The target is 6-carboxy-5,6,7,8-tetrahydropterin synthase from the Parcubacteria group.

Target sequence: MKAVYLTKRFHFESAHRMLNTNFSEAENDEYFGKCQNVHGHNYVLEVTVAGIIDPEKGYFVNLHDLLSDIQNKVIDKIDHQYLNDILPGCKNKPVTIEVVSRWIWNNLNKELPQYNFYKLRLWETPDNSVEIYK

Starting nanobody (VHH) binder, numbered sequentially along the chain: QVQLQESGGGSVQAGGSLRLSCVASGSVSGIKAMDWYRQAPGKQRELVAGINNRGNIIYGDFVKGRFTISRDNAKNTVYLQMDSLKPEDTAVYYCAARVEVEAGEYERYWGHGTQVTVSS

The predicted pose of the binder on its target:
């Protein structure tokens, strides 16, 4: 049997900064410029789960449960949060879209091991995204 | 469908205060977050403050304790108390809402904005 892939889109708003407190002021200005100040984004997250359709039911995942589980166990932890304070080891380090994406991926797999997460894609702006594959 | 109406903008001298209000109407039961953004001429829109339906609050760095967001759920209203205003706070301030319109389906609504002008 062939795997089927289901993708769902989530939205959250968070604030972050790209500042390394181990760098001098001049180094942070050079490396991060205005991104060292706290600013917010409207993130779009796509999560893809894989599965094999149950021939008796015609589906492999309860969509309502999937959406509720991801929202409650992962997204709610970061929505309307200052990500530098939430993400482990990031209080004094830059929080990039790559760092956020890795945290989400790790949390999806840790908190929701019942699902077969195949891919995520995180958009920080309409023009920039990061993907993570299983 | 959600409509957002900002009020409370105006002109004030540096060091002064203003209180912005944003009233949501329409299908308000689906609102998950209400935020304030601002945009000065020639600059990008930036987050000022936000509050979600769980009570989590975020602020932009430039706020530095001068602004306070609060919410009155009975009135579907979010407020931005702006104290110690500076000329660099001059901008159009926009209210935004994230609304769940169907299970897992979200839409974002913006108000028309309210002008804040701070004179030196």
């Amino acid at each position: 049997m062939k795997a089927v892939y289901l993708t769902k889109r989530f939205h959250f708003e968070s604030a972050h900064r790209m500042l390394n407190t181990n760098f001098s002021e001049a180094e942070n200005d050079e490396y991060f410029g205005k991104c060292q100040n706290v600013h917010g984004h409207n993130y779009v997250l796509e999560v893809t789960v894989a599965g094999i359709i149950d021939p008796e039911k015609g589906y492999f995942v309860n969509l309502h449960d999937l959406l509720s589980d991801i929202q409650n166990k992962v997204i709610d932890k970061i929505d309307h949060q200052y990500l530098n304070d939430i993400l482990p080891g990031c209080k004094n380090k830059p929080v990039t879209i790559e760092v956020v994406s890795r945290w989400i991926w790790n949390n999806l797999n840790k908190e929701l091991p019942q699902y077969n997460f195949y891919k995520l894609r995180l958009w920080e702006t309409p023009d920039n995204s990061v993907e993570i594959y299983k | 469908q959600v409509q957002l109406q900002e009020s409370g903008g105006g002109s004030v001298q540096a060091g002064g205060s203003l209180r912005l209000s944003c009233v949501a109407s329409g299908s308000v039961s689906g609102i998950k977050a209400m935020d304030w953004y601002r945009q000065a001429p020639g600059k990008q829109r930036e987050l000022v403050a936000g509050i979600n339906n769980r009570g989590n609050i975020i602020y932009g760095d430039f706020v530095k304790g001068r602004f306070t967001i609060s919410r009155d759920n009975a009135k579907n209203t979010v407020y931005l108390q702006m104290d110690s205003l500076k000329p660099e706070d001059t901008a159009v301030y926009y209210c935004a809402a994230r609304v769940e319109v169907e299970a897992g389906e979200y839409e974002r609504y913006w108000g028309h904005g309210t002008q804040v002008t701070v004179s030196s």

All structures and effects on binding described here are computed, not measured.

## Candidate 1

With N to D at position 56, the binder is predicted to bind the target far less tightly. In the starting design, which remains the template, N56 of CDR2 rests against target H80. The candidate has no reliable modelled placement, so its contacts are unknown. One possible cause is that a negative charge is poorly tolerated near target D76 and D79.

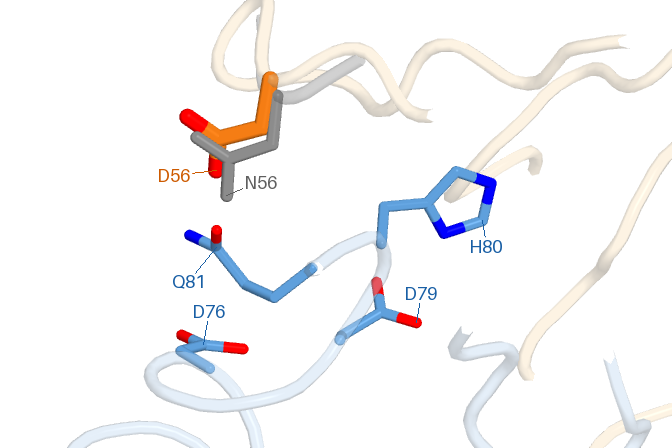
N to D at position 56, overlaid on the template pose, with the old side chain in gray, the new one in orange and target D76, D79, H80 and Q81 in blue. The close-ups each come from a single predicted structure, whose polar contacts are dashed; a bond that most other predictions lack is treated as absent in the text.

## Candidate 2

The binder is modified through I to R at position 58, and its predicted affinity falls sharply. In the template, this CDR2 isoleucine sits against target S14, H80 and Q81; with arginine, no dependable complex emerges. A long, charged side chain probably fits badly where a compact hydrocarbon was. The template keeps I58.

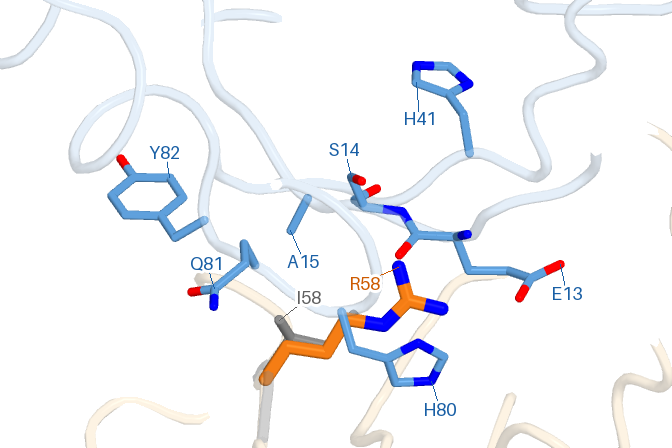
I to R at position 58, overlaid on the template pose, with target S14, A15, H80 and Q81.

## Candidate 3

The result of I to R at position 51 with Y to H at position 106 is improved predicted binding. Binder residue 51, in CDR2, only grazes target H80 before and after. In CDR3, the smaller H106 ring preserves the contact with target H11 but gives up the tyrosine's hydrogen bond to target Q71. Binder I58 also gains a contact with target A15, which may reflect a closer fit. Neither mutation can be credited alone, and both enter the template.

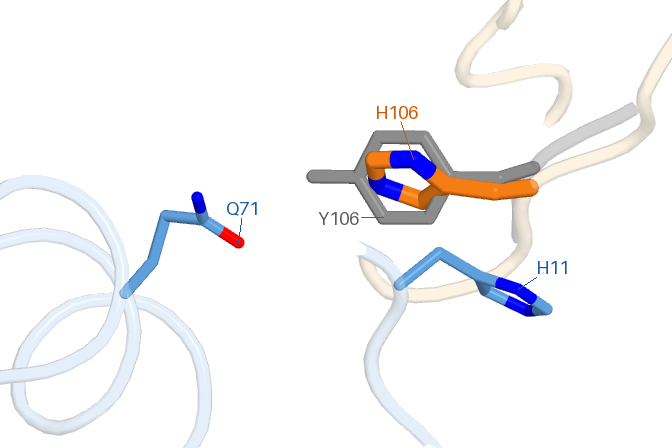
Y to H at position 106, with target H11 and Q71.

## Candidate 4

With D to S at position 35 and R to D at position 51 introduced, computed affinity drops steeply. Template D35, in CDR1, hydrogen-bonds to target H80 despite lying near the like charge of target E13, while binder R51 is peripheral. The candidate cannot be placed with confidence. Serine may be too short to keep the bond, or the new aspartate may disturb CDR2. Neither mutation is kept.

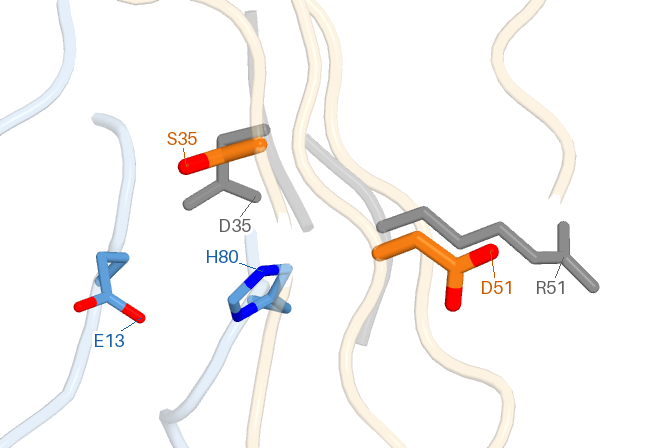
D to S at position 35 and R to D at position 51, with target E13 and H80.

## Candidate 5

With N to D at position 56, now made on the updated template, the binder is again predicted to bind much less tightly. Binder N56 still leans on target H80, and the aspartate variant again lacks a credible pose. The same result in two backgrounds supports the inference that an acid is unwelcome near target D79. N56 stays.

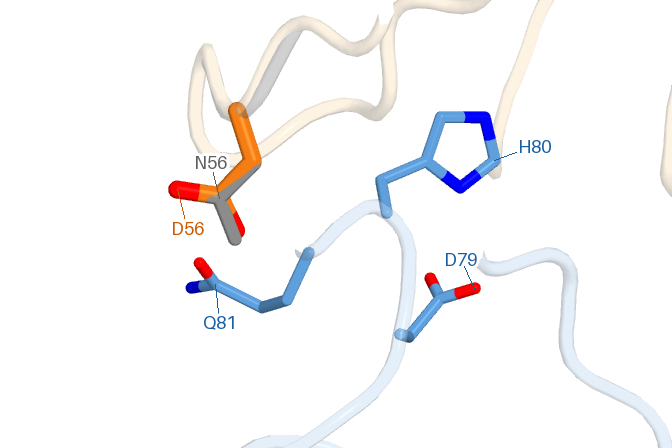
N to D at position 56, overlaid on the template pose, with target D79, H80 and Q81.

## Candidate 6

The binder is altered through N to D at position 52 and I to Y at position 58, and its expected affinity falls greatly. Template N52, in CDR2, hydrogen-bonds to target D79 and contacts H80, while binder I58 nestles among target S14, A15, H80 and Q81. The candidate's binding mode is unresolved. Aspartate could repel D79, and tyrosine could overfill the isoleucine's site. The template is unchanged.

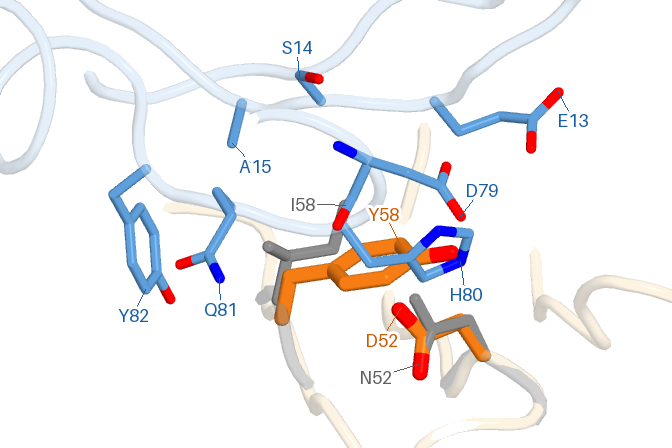
I to Y at position 58 and N to D at position 52, overlaid on the template pose, with target S14, A15, D79, H80 and Q81.

## Candidate 7

The outcome of I to V at position 58 is far poorer predicted binding. The isoleucine's contacts with target S14, A15, H80 and Q81 give way to an uncertain placement. Valine is also branched and nonpolar but has one carbon fewer, which suggests that this site depends on reach and shape as well as hydrophobicity. I58 is retained.

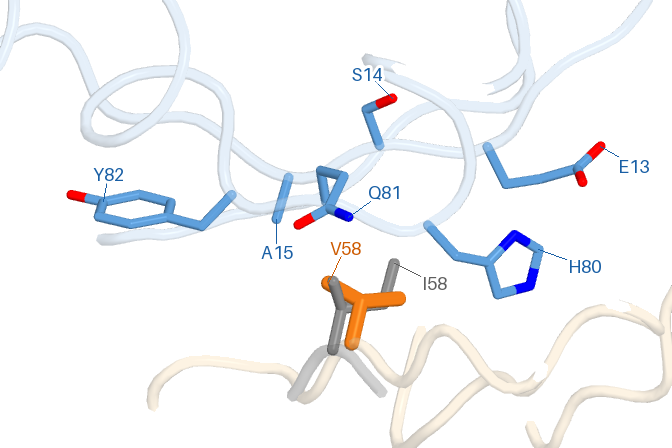
I to V at position 58, with target S14, A15, H80 and Q81.

## Candidate 8

With R to N at position 54 introduced, modelled affinity holds about steady. Template R54, in CDR2, lies against D76 on a target helix, although without the salt bridge it forms in the starting design. The shorter asparagine makes no persistent target contact, so the arginine's packing apparently contributes little. The template keeps R54.

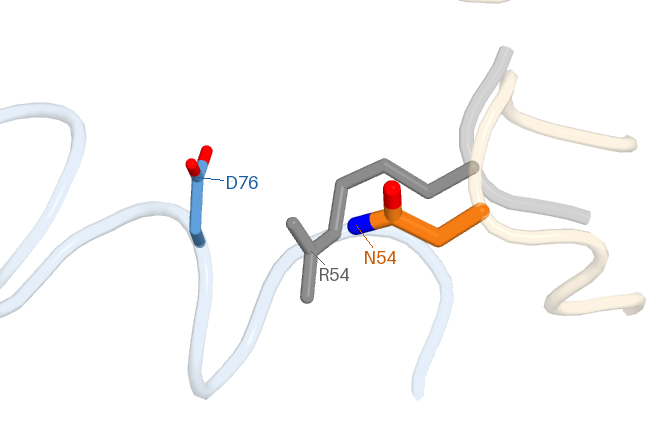
R to N at position 54, with target D76.

## Candidate 9

With N to P at position 52 and Y to R at position 59, the binder is expected to bind far less tightly. Template N52 engages target D79 and H80, whereas binder Y59, also in CDR2, only brushes target V38. No trustworthy complex is obtained. Proline cannot donate a hydrogen bond and may distort the loop, though the arginine could also contribute. Both mutations are dropped.

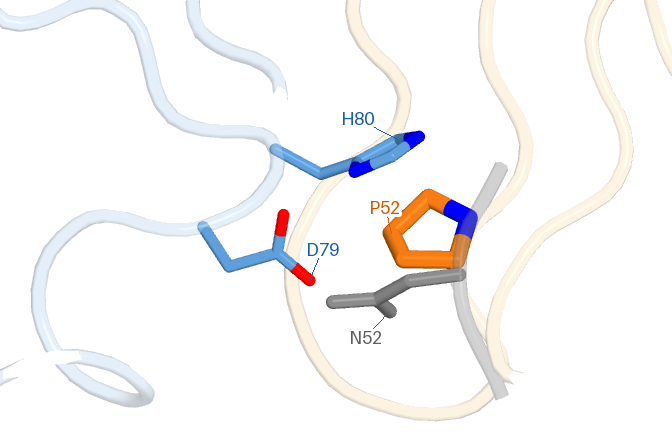
N to P at position 52, overlaid on the template pose, with target D79 and H80.

## Candidate 10

The binder is modified through R to A at position 51, and its predicted affinity is essentially unchanged. Both residues make only marginal contact with target H80. Arginine's length and charge thus seem dispensable, which points indirectly to H106, or to the removal of I51, as the source of the gain in candidate 3. R51 remains in the template.

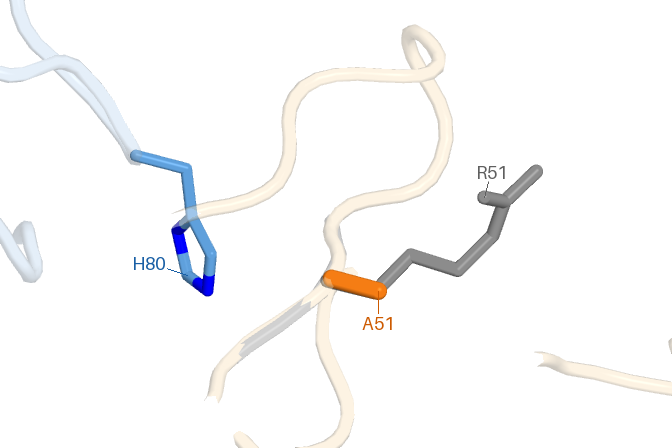
R to A at position 51, with target H80.

## Candidate 11

The net effect of R to K at position 54 and R to L at position 108 is stronger computed binding. Binder K54 stays against target D76 and forms a salt bridge with it. In CDR3, L108 preserves the contact with target N42 but loses the arginine's salt bridge to target E13, and binder R98 loses one to target D79. The lysine's charge pairing or the leucine's nonpolar packing may outweigh these losses, but their shares cannot be separated. This candidate becomes the template.

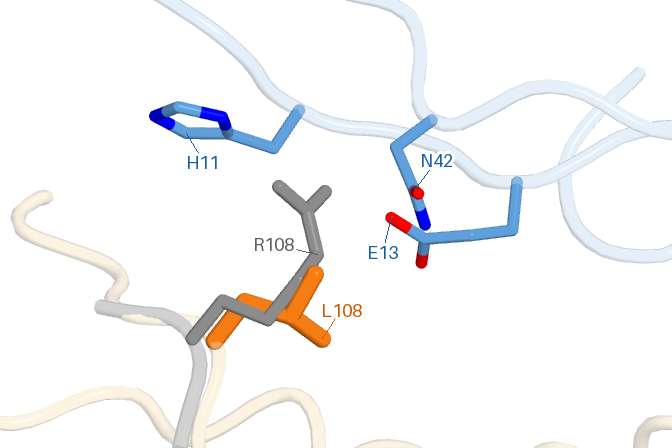
R to L at position 108, with target H11, E13 and N42.

## Candidate 12

With G to Y at position 104 introduced, the binder's predicted affinity rises. The CDR3 glycine offers only a backbone hydrogen bond to target K8. Tyrosine keeps that bond and also lies against L67 and S68 on a target helix. Its broad aromatic side chain plausibly helps by covering surface that glycine leaves exposed. Y104 joins the template.

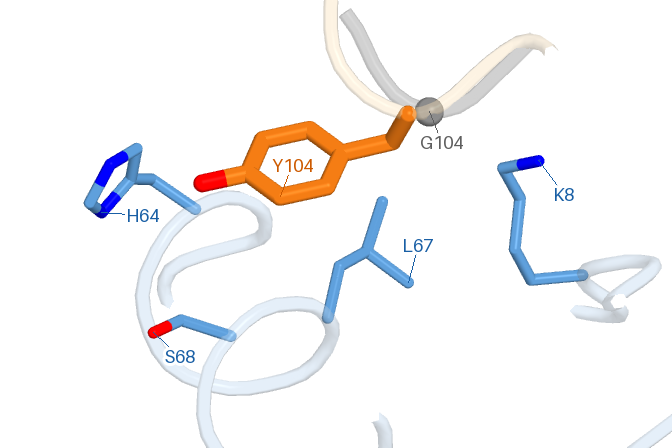
G to Y at position 104, with target K8, H64, L67 and S68.

## Candidate 13

With G to T at position 50 and E to M at position 105, the binder is modelled as binding much less tightly. Template G50, in CDR2, scarcely reaches target H80, and template E105, in CDR3, scarcely reaches target K8. The candidate has no well-defined placement, and such slight contacts do not explain the loss. Threonine may lack room where glycine fits, but this is not tested alone. The template stands.

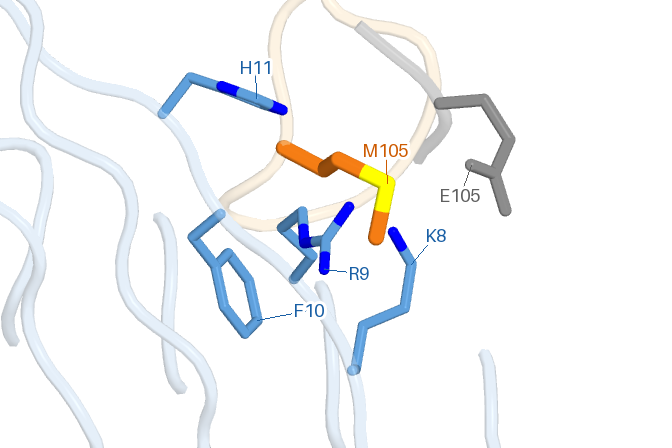
E to M at position 105, overlaid on the template pose, with target K8, R9, F10 and H11.

## Candidate 14

The binder is changed through D to H at position 35 and Y to S at position 104, and its computed affinity falls sharply. Binder H35 keeps the packing and hydrogen bond with target H80 and meets target E13 without a like charge. Binder S104 still touches target L67 but loses the S68 contact and the backbone bond to K8.

Elsewhere, binder R98 gains packing against target E13 and a salt bridge to D79, while binder N56 loses its hydrogen bond to the D79 backbone. A weaker anchor at position 104 would agree with candidate 12, although H35 may share responsibility. Neither mutation is carried forward.

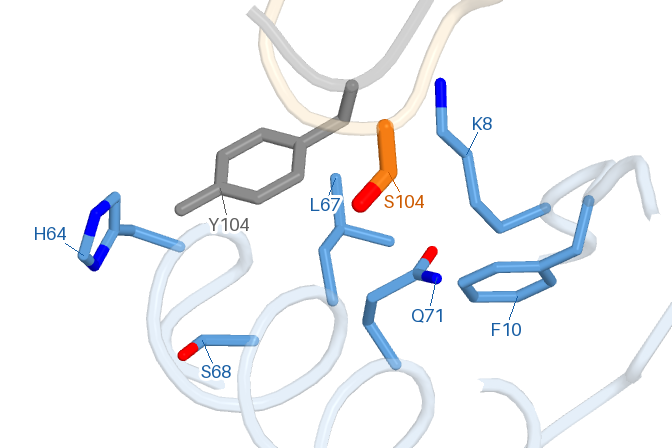
Y to S at position 104, with target K8, L67 and S68.

## Candidate 15

The result of N to Y at position 52 with E to W at position 105 is much weaker predicted binding. Template N52 bonds to target D79 and rests on H80, while binder E105 only skims target K8. The candidate cannot be positioned reliably. A bulky ring replacing the small amide is a plausible cause, but an effect of tryptophan cannot be excluded. The template is retained.

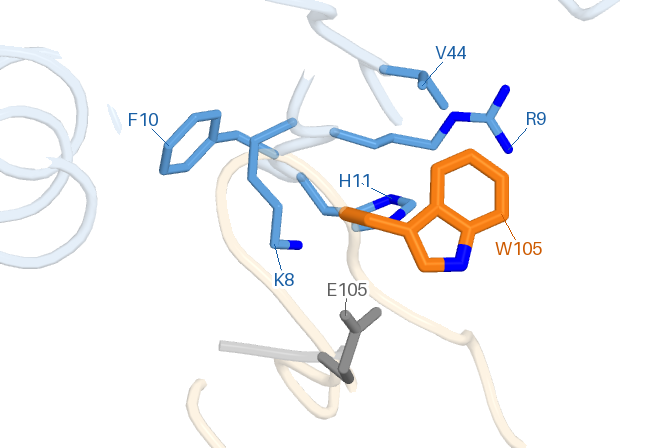
E to W at position 105, overlaid on the template pose, with target K8, R9, F10, H11 and V44.

## Final design and target preferences

Candidate 12 is the best design overall, with a confidently modelled interface and far better predicted binding than the start. It carries I to R at position 51, R to K at position 54, G to Y at position 104, Y to H at position 106 and R to L at position 108.

Final sequence: QVQLQESGGGSVQAGGSLRLSCVASGSVSGIKAMDWYRQAPGKQRELVAGRNNKGNIIYGDFVKGRFTISRDNAKNTVYLQMDSLKPEDTAVYYCAARVEVEAYEHELYWGHGTQVTVSS

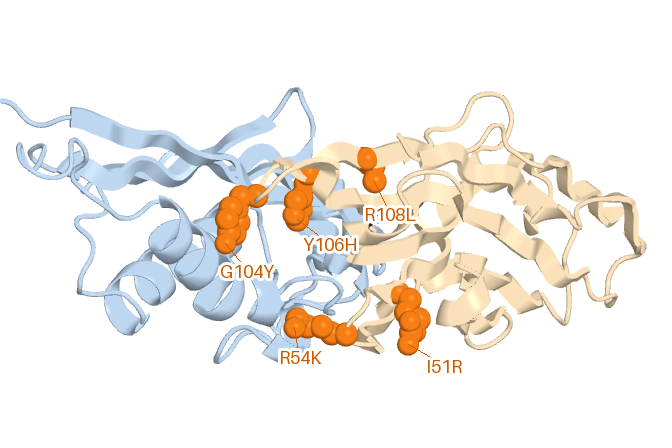
The whole final complex, with the target in pale blue, the binder in pale orange and the side chains that differ from the start as orange spheres.

The predictions favor a closely fitted CDR2 around target D79, H80 and Q81, with neutral, hydrogen-bonding amides at binder positions 52 and 56 and isoleucine at 58. Binder D35 adds a hydrogen bond to H80. In CDR3, they favor tyrosine at 104 against target L67 and S68, the only gain traced to a single mutation. Lysine at 54 beside target D76, histidine at 106 on target H11 and leucine at 108 on target N42 are each favored as part of a paired change, while position 51 accepts arginine or alanine.

Binder R98 contacts target H11 and pairs with E13, and framework Y37, L47 and D61 meet target N42, G40 and N37–V38, respectively; alternatives at these positions are untested.

The predictions argue against aspartate at 56 and against arginine or even valine at 58. Replacing binder D35, G50, N52 or E105 also looks risky, though that evidence comes only from double mutants. Overall, they favor preserving the fit around target H80 and adding packing through CDR3 over simply accumulating salt bridges.